# Substitutions in an antibody Fv against ribosomal protein bS6

The target was the small ribosomal subunit protein bS6: MRHYEIVLLVHPDQSEQVPAMLERYKTLVTAANGKVHRVEDWGRFQLAYMINKLAKAHYLCLNIECSKETLAEIETGFRFNDAVLRHLTVKRDKAETGPSAVMKRVEKEEARKSSQQETAA

The starting Fv, numbered sequentially along each chain, was: VH: QVQLVQSGAEVKKPGASVKVSCKASGYTFPFEYSHWVRQAPGQGLEWMGYIEINYGDTKYNEKFKGKATMTSDTSASTAYMELSSLRSDDTAVYYCARAGTMKDLPPYWGQGTTVTVSS VL: DIVMTQSPSTLSASVGDRVTITCKASQSIGNNLAWYQQKPGKAPKLLISDASQLQSGVPSRFSGSGSGTEFTLTISSLQPDDFATYFCQQDYNGRWTFGQGTKLEIK

Backbone model:
Amino acid sequence: MRHYEIVLLVHPDQSEQVPAMLERYKTLVTAANGKVHRVEDWGRFQLAYMINKLAKAHYLCLNIECSKETLAEIETGFRFNDAVLRHLTVKRDKAETGPSAVMKRVEKEEARKSSQQETAA
Amino acid sequence: QVQLVQSGAEVKKPGASVKVSCKASGYTFPFEYSHWVRQAPGQGLEWMGYIEINYGDTKYNEKFKGKATMTSDTSASTAYMELSSLRSDDTAVYYCARAGTMKDLPPYWGQGTTVTVSS
Amino acid sequence: DIVMTQSPSTLSASVGDRVTITCKASQSIGNNLAWYQQKPGKAPKLLISDASQLQSGVPSRFSGSGSGTEFTLTISSLQPDDFATYFCQQDYNGRWTFGQGTKLEIK
């Protein structure tokens, strides 16, 4: 069993598939005696670089503990799901359970921008 | 949290090549693009292009096509830029900068690599 | 390519002065403009993104405004630490273009 972090970019018009998609991946992990340590839904964001001519994507982040075989099955699912634009899998040394650095930075940037708009008045 | 560390200064003769590296340490953002920017002595900043670290997508400033070749090593979170057929006017500081696919997140910059081309 | 033109190229000012640097884009870039400060021997430091969004740790005397093709960076009361070179940069669709820079010098 190894720790993995998987970041998915999902087609912005397919956000309604996200709950079912996540449940499917969680089930694959737990059915093979793995663990799901964290699931973050980062939401839809404007892309700085277009992907497949799309200017937005829905970001998801999963931190799981599973075998290489289970990971391969999950990643095969990404390739056959037209809603998945890109994925990035990174091996981690430990379980990740608190808010990710990305989630914290996104939240901080949104708060900063709101504060600047207020002070400009 | 993210630090970009570039390879050390280089002194080269005309006609040689050089390969500059840019490694991210700490937690990196997913789907990052490594931009390369040069600055000749006493001059402004000039964008050379980018490479997406994981998928290898590249875009070059037309001025540097044939001069610069950008590559990446996904497992090391490292971007490389090779400059070929060096001339004295390639003397500059070469910066890398990492930007993610999320538009609202600011980029990180490396410390720069000085390349000096002299006879 | 989108050309970014800064003015002035050199600006002499005294501590306490209000200074304004202008950047013009050759085509509309919406709000896709950043301002950088650079001191000798250092990497550029991002001050402002999205034309007007002040970065964390940047003093409130810095402000940015504009959209489309004309943008300004203003320093409301110049401090000794502000003498540096300033660059505007467009980042529309991942291609970066920098203005030629404005060197801000002590009068």

Every structure and outcome below reflects a computed view of the interface, and none was measured in a laboratory.

## Trial 1: heavy-chain Lys103Asn

Heavy-chain Lys103, in CDR-H3, lay against target Gln46 and Ala48 and shared a backbone hydrogen bond with Gln46. Its replacement by asparagine was computed to be unfavorable. The variant could not be placed reliably on the target. Asparagine keeps the same backbone groups, so the loss of lysine's long aliphatic stem probably mattered.

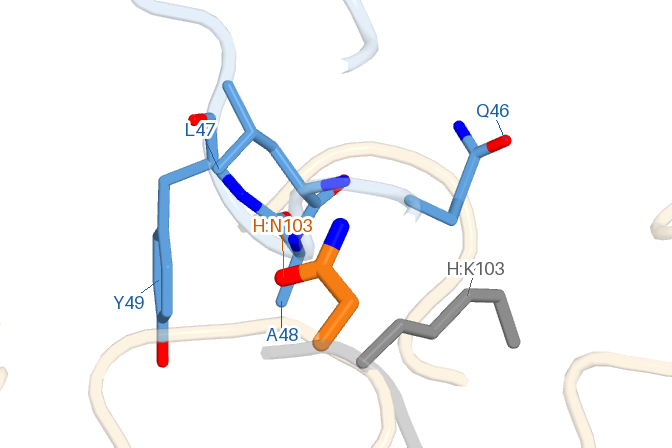
Heavy-chain Lys103Asn overlaid on the earlier pose near target Gln46 and Ala48, with the old side chain gray, the new one orange and target residues blue. Throughout, dashed lines are the polar contacts of just the one model drawn; the text counts only contacts that most of the models share.

## Trial 2: light-chain Gly94Ala

In CDR-L3, light-chain Gly94 only grazed target Tyr49. Alanine here was predicted to weaken binding, and no dependable pose emerged. The loop may need glycine's small size or backbone freedom.

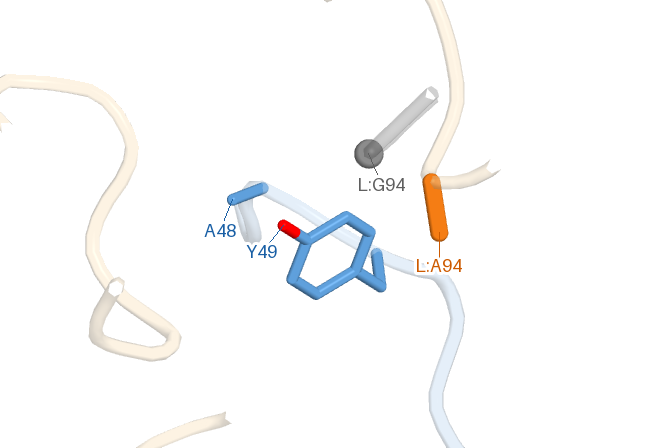
Light-chain Gly94Ala beside target Ala48 and Tyr49.

## Trial 3: heavy-chain Asp57Glu and Gly100Ser

Heavy-chain Asp57 (CDR-H2) formed a salt bridge with target Arg86, while heavy-chain Gly100 (CDR-H3) brushed target Ala48. The predicted effect of the two substitutions was positive, and both were carried forward. Glutamate kept the bridge, and serine lightly touched target Ala48 and Tyr49. The longer acid may have reached more comfortably, or serine may have steadied the loop; neither was tested alone.

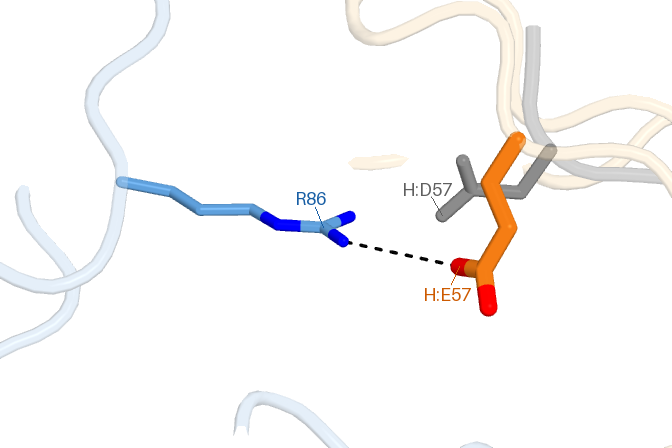
Heavy-chain Asp57Glu beside target Arg86.

## Trial 4: heavy-chain Asn54Pro and Glu57Arg

Within CDR-H2, heavy-chain Asn54 rested on target Leu88, and heavy-chain Glu57 paired with target Arg86. Proline and arginine together were computed to be strongly unfavorable, leaving no credible pose. Arginine presumably turned attraction into repulsion, and proline may also have distorted the loop.

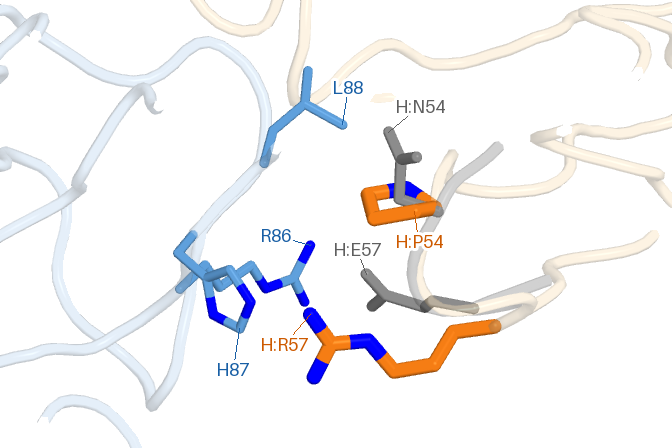
Heavy-chain Asn54Pro and Glu57Arg overlaid on the earlier pose near target Arg86, His87 and Leu88.

## Trial 5: heavy-chain Tyr27Phe and Phe31Gln

Both positions lay in CDR-H1. Heavy-chain Tyr27 made a backbone hydrogen bond to target Arg92, and heavy-chain Phe31 covered target Val7, Leu9 and Leu88. The pair was predicted to weaken binding greatly, and the Fv's placement became uncertain. A polar glutamine on those hydrophobic strand residues was the likelier cause.

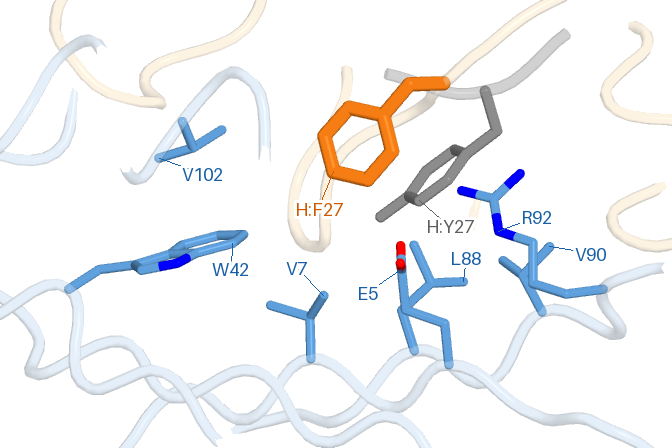
Heavy-chain Tyr27Phe overlaid on the earlier pose near target Glu5, Arg92 and Val102.

## Trial 6: heavy-chain Thr101Phe

Heavy-chain Thr101 joined CDR-H3 to target Ala48 through a hydrogen bond between their backbones. With phenylalanine, the predicted effect was strongly negative. No trustworthy pose remained, perhaps because the ring was too bulky to let the backbones meet.

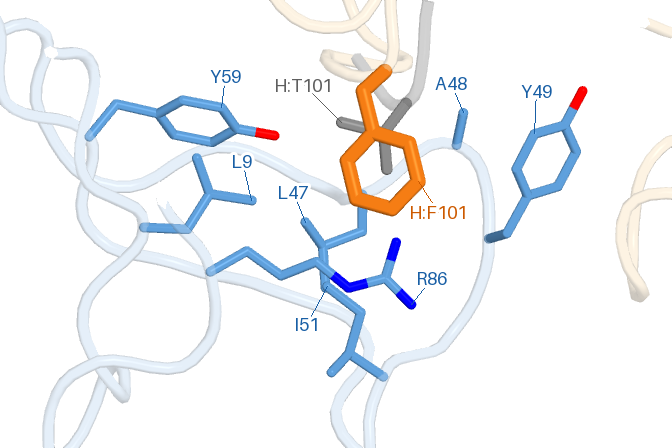
Heavy-chain Thr101Phe among target Leu47, Ala48, Tyr49, Ile51 and Tyr59.

## Trial 7: heavy-chain Asn54Tyr and Thr101Ile

Heavy-chain Asn54 touched target Leu88, and heavy-chain Thr101 held the backbone of target Ala48. Tyrosine and isoleucine left predicted binding about unchanged and were not adopted. Both contacts survived, and isoleucine also nestled against target Leu47, Tyr49, Ile51 and Tyr59. Its threonine-like branching probably fitted where phenylalanine had not, although the two substitutions could have offset each other.

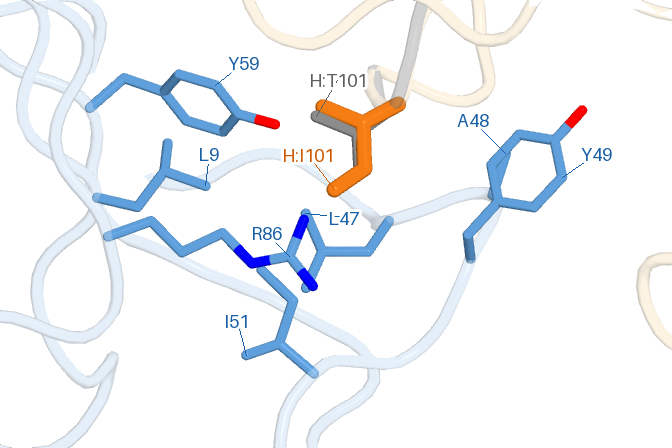
Heavy-chain Thr101Ile among target Leu47, Ala48, Tyr49, Ile51 and Tyr59.

## Trial 8: heavy-chain Tyr33Phe and Asn54Tyr

Heavy-chain Tyr33 (CDR-H1) leaned on target Tyr49, and heavy-chain Asn54 on target Leu88. This combination of substitutions was computed to be unfavorable. Each new residue kept its partner, and heavy-chain Asp104 gained packing against target Phe45, so the contacts did not explain the decline.

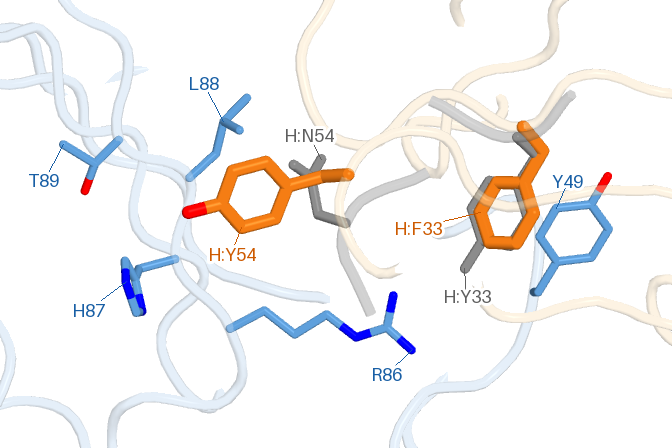
Heavy-chain Tyr33Phe and Asn54Tyr with target Tyr49, Arg86 and Leu88.

## Trial 9: heavy-chain Tyr33Glu and Lys103Val

Heavy-chain Tyr33 met target Tyr49, while heavy-chain Lys103 ran alongside target Gln46 and Ala48. Glutamate and valine were predicted to weaken binding sharply, and the complex had no reliable arrangement. Exchanging a ring for a charge and shortening the lysine may each have removed packing from this stretch of the target.

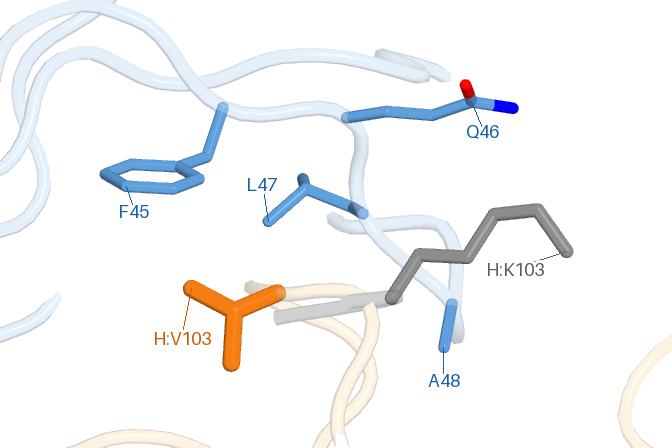
Heavy-chain Lys103Val overlaid on the earlier pose near target Phe45, Gln46 and Ala48.

## Trial 10: heavy-chain Asp104Ala

In the best design so far, heavy-chain Asp104 (CDR-H3) made only glancing contact with target Phe45 and Arg105. Alanine was computed to be favorable and was retained. Its backbone hydrogen-bonded to target Lys113, which also gained a salt bridge with light-chain Asp50. Heavy-chain Met102 and Leu105 now reached target Val106. Removing a poorly paired charge probably let the loop settle against the target's helix.

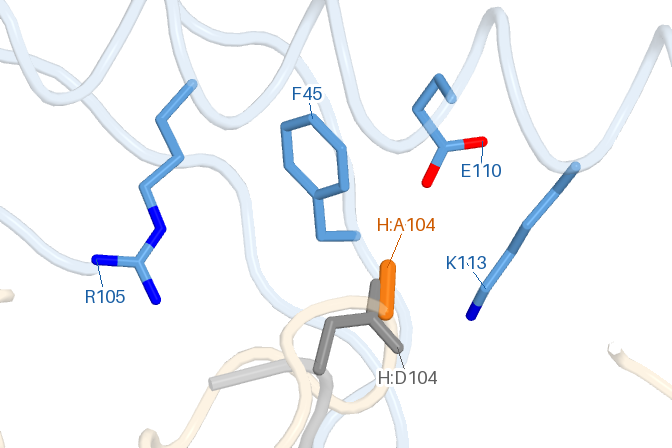
Heavy-chain Asp104Ala with target Phe45, Arg105, Glu110 and Lys113.

## Trial 11: heavy-chain Tyr33Asp and Thr101Ala

Heavy-chain Tyr33 contacted target Tyr49, and heavy-chain Thr101 now hydrogen-bonded to target Tyr59 as well as Ala48. For aspartate and alanine, the predicted effect was strongly negative. No convincing pose was obtained. Losing the aromatic ring, the threonine hydroxyl or both could account for this.

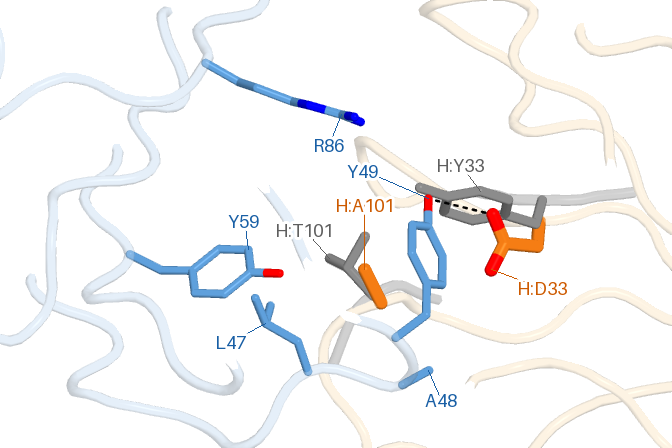
Heavy-chain Tyr33Asp and Thr101Ala with target Ala48, Tyr49 and Tyr59.

## Trial 12: heavy-chain Ser100Asp and light-chain Leu54Val

Heavy-chain Ser100 skimmed target Ala48 and Tyr49, and the backbone of light-chain Leu54 (CDR-L2) hydrogen-bonded to target Arg112 and Gln116. The substitutions were predicted to weaken binding. Neither new residue held a steady contact, and the Fv shifted. Among other changes, heavy-chain Phe29 traded target Arg105 for Trp42, and heavy-chain Met102 lost target Val106. Either the added charge or valine's branching might have prompted the move.

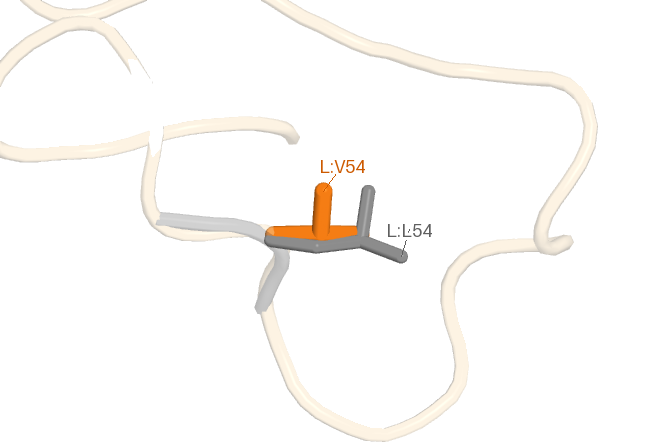
Light-chain Leu54Val, with the earlier binder overlaid on the new pose and no target residue near enough to draw.

## Trial 13: heavy-chain Tyr27Phe and Asn54Thr

By this stage heavy-chain Tyr27 had no consistent partner, while heavy-chain Asn54 still touched target Leu88. Phenylalanine and threonine were predicted to strengthen binding, and both joined the best design so far. The phenyl ring settled on target Ala101 and Val102, and threonine stayed against target Leu88. Less polar side chains plausibly suited these nonpolar surfaces, though their separate contributions were unresolved.

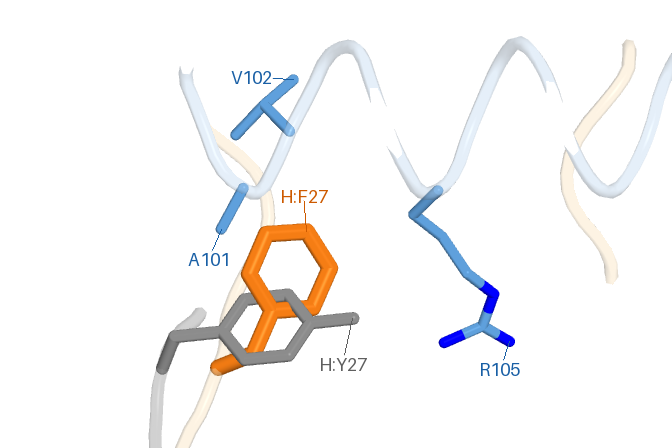
Heavy-chain Tyr27Phe beside target Ala101, Val102 and Arg105.

## Trial 14: heavy-chain Ala99Leu

Heavy-chain Ala99, in CDR-H3, sat against target Tyr49. The predicted effect of leucine was positive, and it was kept. It touched both target Ala48 and Tyr49. In CDR-L3, light-chain Asp91 and Trp96 gained hydrogen bonds to that tyrosine, with Asp91 also packing against it. The larger side chain probably filled a gap and helped seat the target's loop between the two chains.

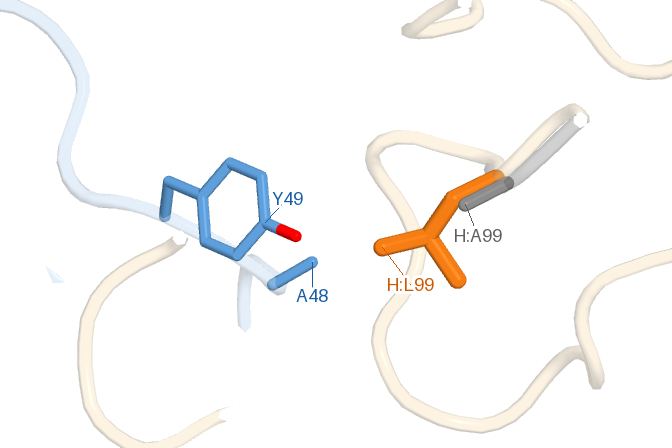
Heavy-chain Ala99Leu beside target Ala48 and Tyr49.

## Trial 15: heavy-chain Phe27Tyr and Tyr55Phe

Heavy-chain Phe27 covered target Ala101 and Val102. Heavy-chain Tyr55 (CDR-H2) lay on target Arg86 and hydrogen-bonded to the backbone of target His87. Adding one hydroxyl and removing the other was computed to be unfavorable.

The new tyrosine hydrogen-bonded to target Glu5 but left target Ala101, and the new phenylalanine kept only target Arg86. Heavy-chain Glu52 lost its salt bridge to that arginine, and heavy-chain Thr54 and Pro30 lost target Leu88 and Val102, respectively. Both loops may have loosened, so neither substitution could be singled out.

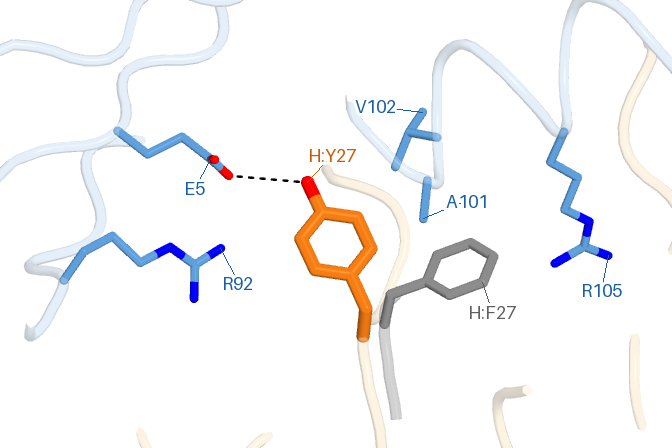
Heavy-chain Phe27Tyr near target Glu5, Ala101 and Val102.

## Trial 16: heavy-chain Tyr33Met and light-chain Gly94Met

Heavy-chain Tyr33 pressed against target Tyr49, which light-chain Gly94 scarcely reached. Methionine at both positions was predicted to weaken binding substantially. Both methionines packed against that tyrosine, and heavy-chain Phe31 and Thr101 gained contacts with it. However, heavy-chain His35 lost its hydrogen bond to it, and heavy-chain Pro30 parted from target Trp42 and Val102. Crowding may have rearranged a pocket that already fitted well.

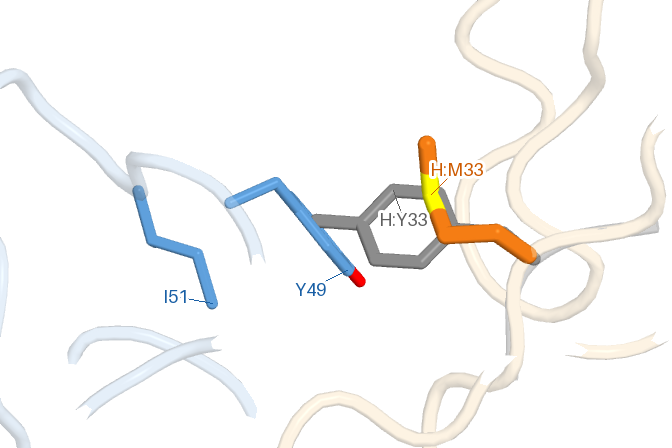
Heavy-chain Tyr33Met beside target Tyr49 and Ile51.

## The combined substitutions

The best design overall came from trial 14 and carried heavy-chain Tyr27Phe, Asn54Thr, Asp57Glu, Ala99Leu, Gly100Ser and Asp104Ala. It was computed to be far more favorable than the starting Fv, with a confidently predicted interface.

Its sequence was: VH: QVQLVQSGAEVKKPGASVKVSCKASGFTFPFEYSHWVRQAPGQGLEWMGYIEITYGETKYNEKFKGKATMTSDTSASTAYMELSSLRSDDTAVYYCARLSTMKALPPYWGQGTTVTVSS VL: DIVMTQSPSTLSASVGDRVTITCKASQSIGNNLAWYQQKPGKAPKLLISDASQLQSGVPSRFSGSGSGTEFTLTISSLQPDDFATYFCQQDYNGRWTFGQGTKLEIK

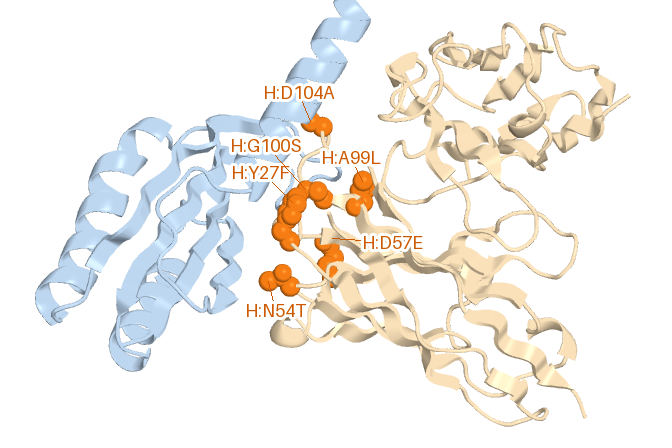
The whole final complex, with the target pale blue, the binder pale orange and side chains that differ from the start as orange spheres.

## What the predictions favored against bS6

The predictions favored a close but uncrowded enclosure of target Tyr49. Heavy-chain Tyr33 and Leu99 supplied packing, heavy-chain His35 and light-chain Asp91 and Trp96 supplied hydrogen bonds, and light-chain position 94 stayed glycine. Nearby, CDR-H3 paired with the backbone of target Gln46 and Ala48. It fared best with a compact branched residue at heavy-chain 101, the long lysine at 103 and a small neutral residue at 104.

On the target's strands, the favored designs placed heavy-chain Phe31 over target Val7, Leu9 and Leu88, and surrounded target Arg86 with heavy-chain Glu52, Glu57 and Tyr55. Heavy-chain Phe27 suited the helical target residues Ala101 and Val102. These preferences rested on modelled contacts and paired substitutions, so they were less certain individually.

The predictions argued against a bulky ring at heavy-chain 101, a shorter residue at heavy-chain 103 and enlargement of light-chain Gly94. Paired trials also cautioned against acids at heavy-chain 33 or 100, glutamine at 31, proline at 54 and a positive charge facing target Arg86. Extra contacts alone did not ensure stronger predicted binding, particularly when existing ones were lost.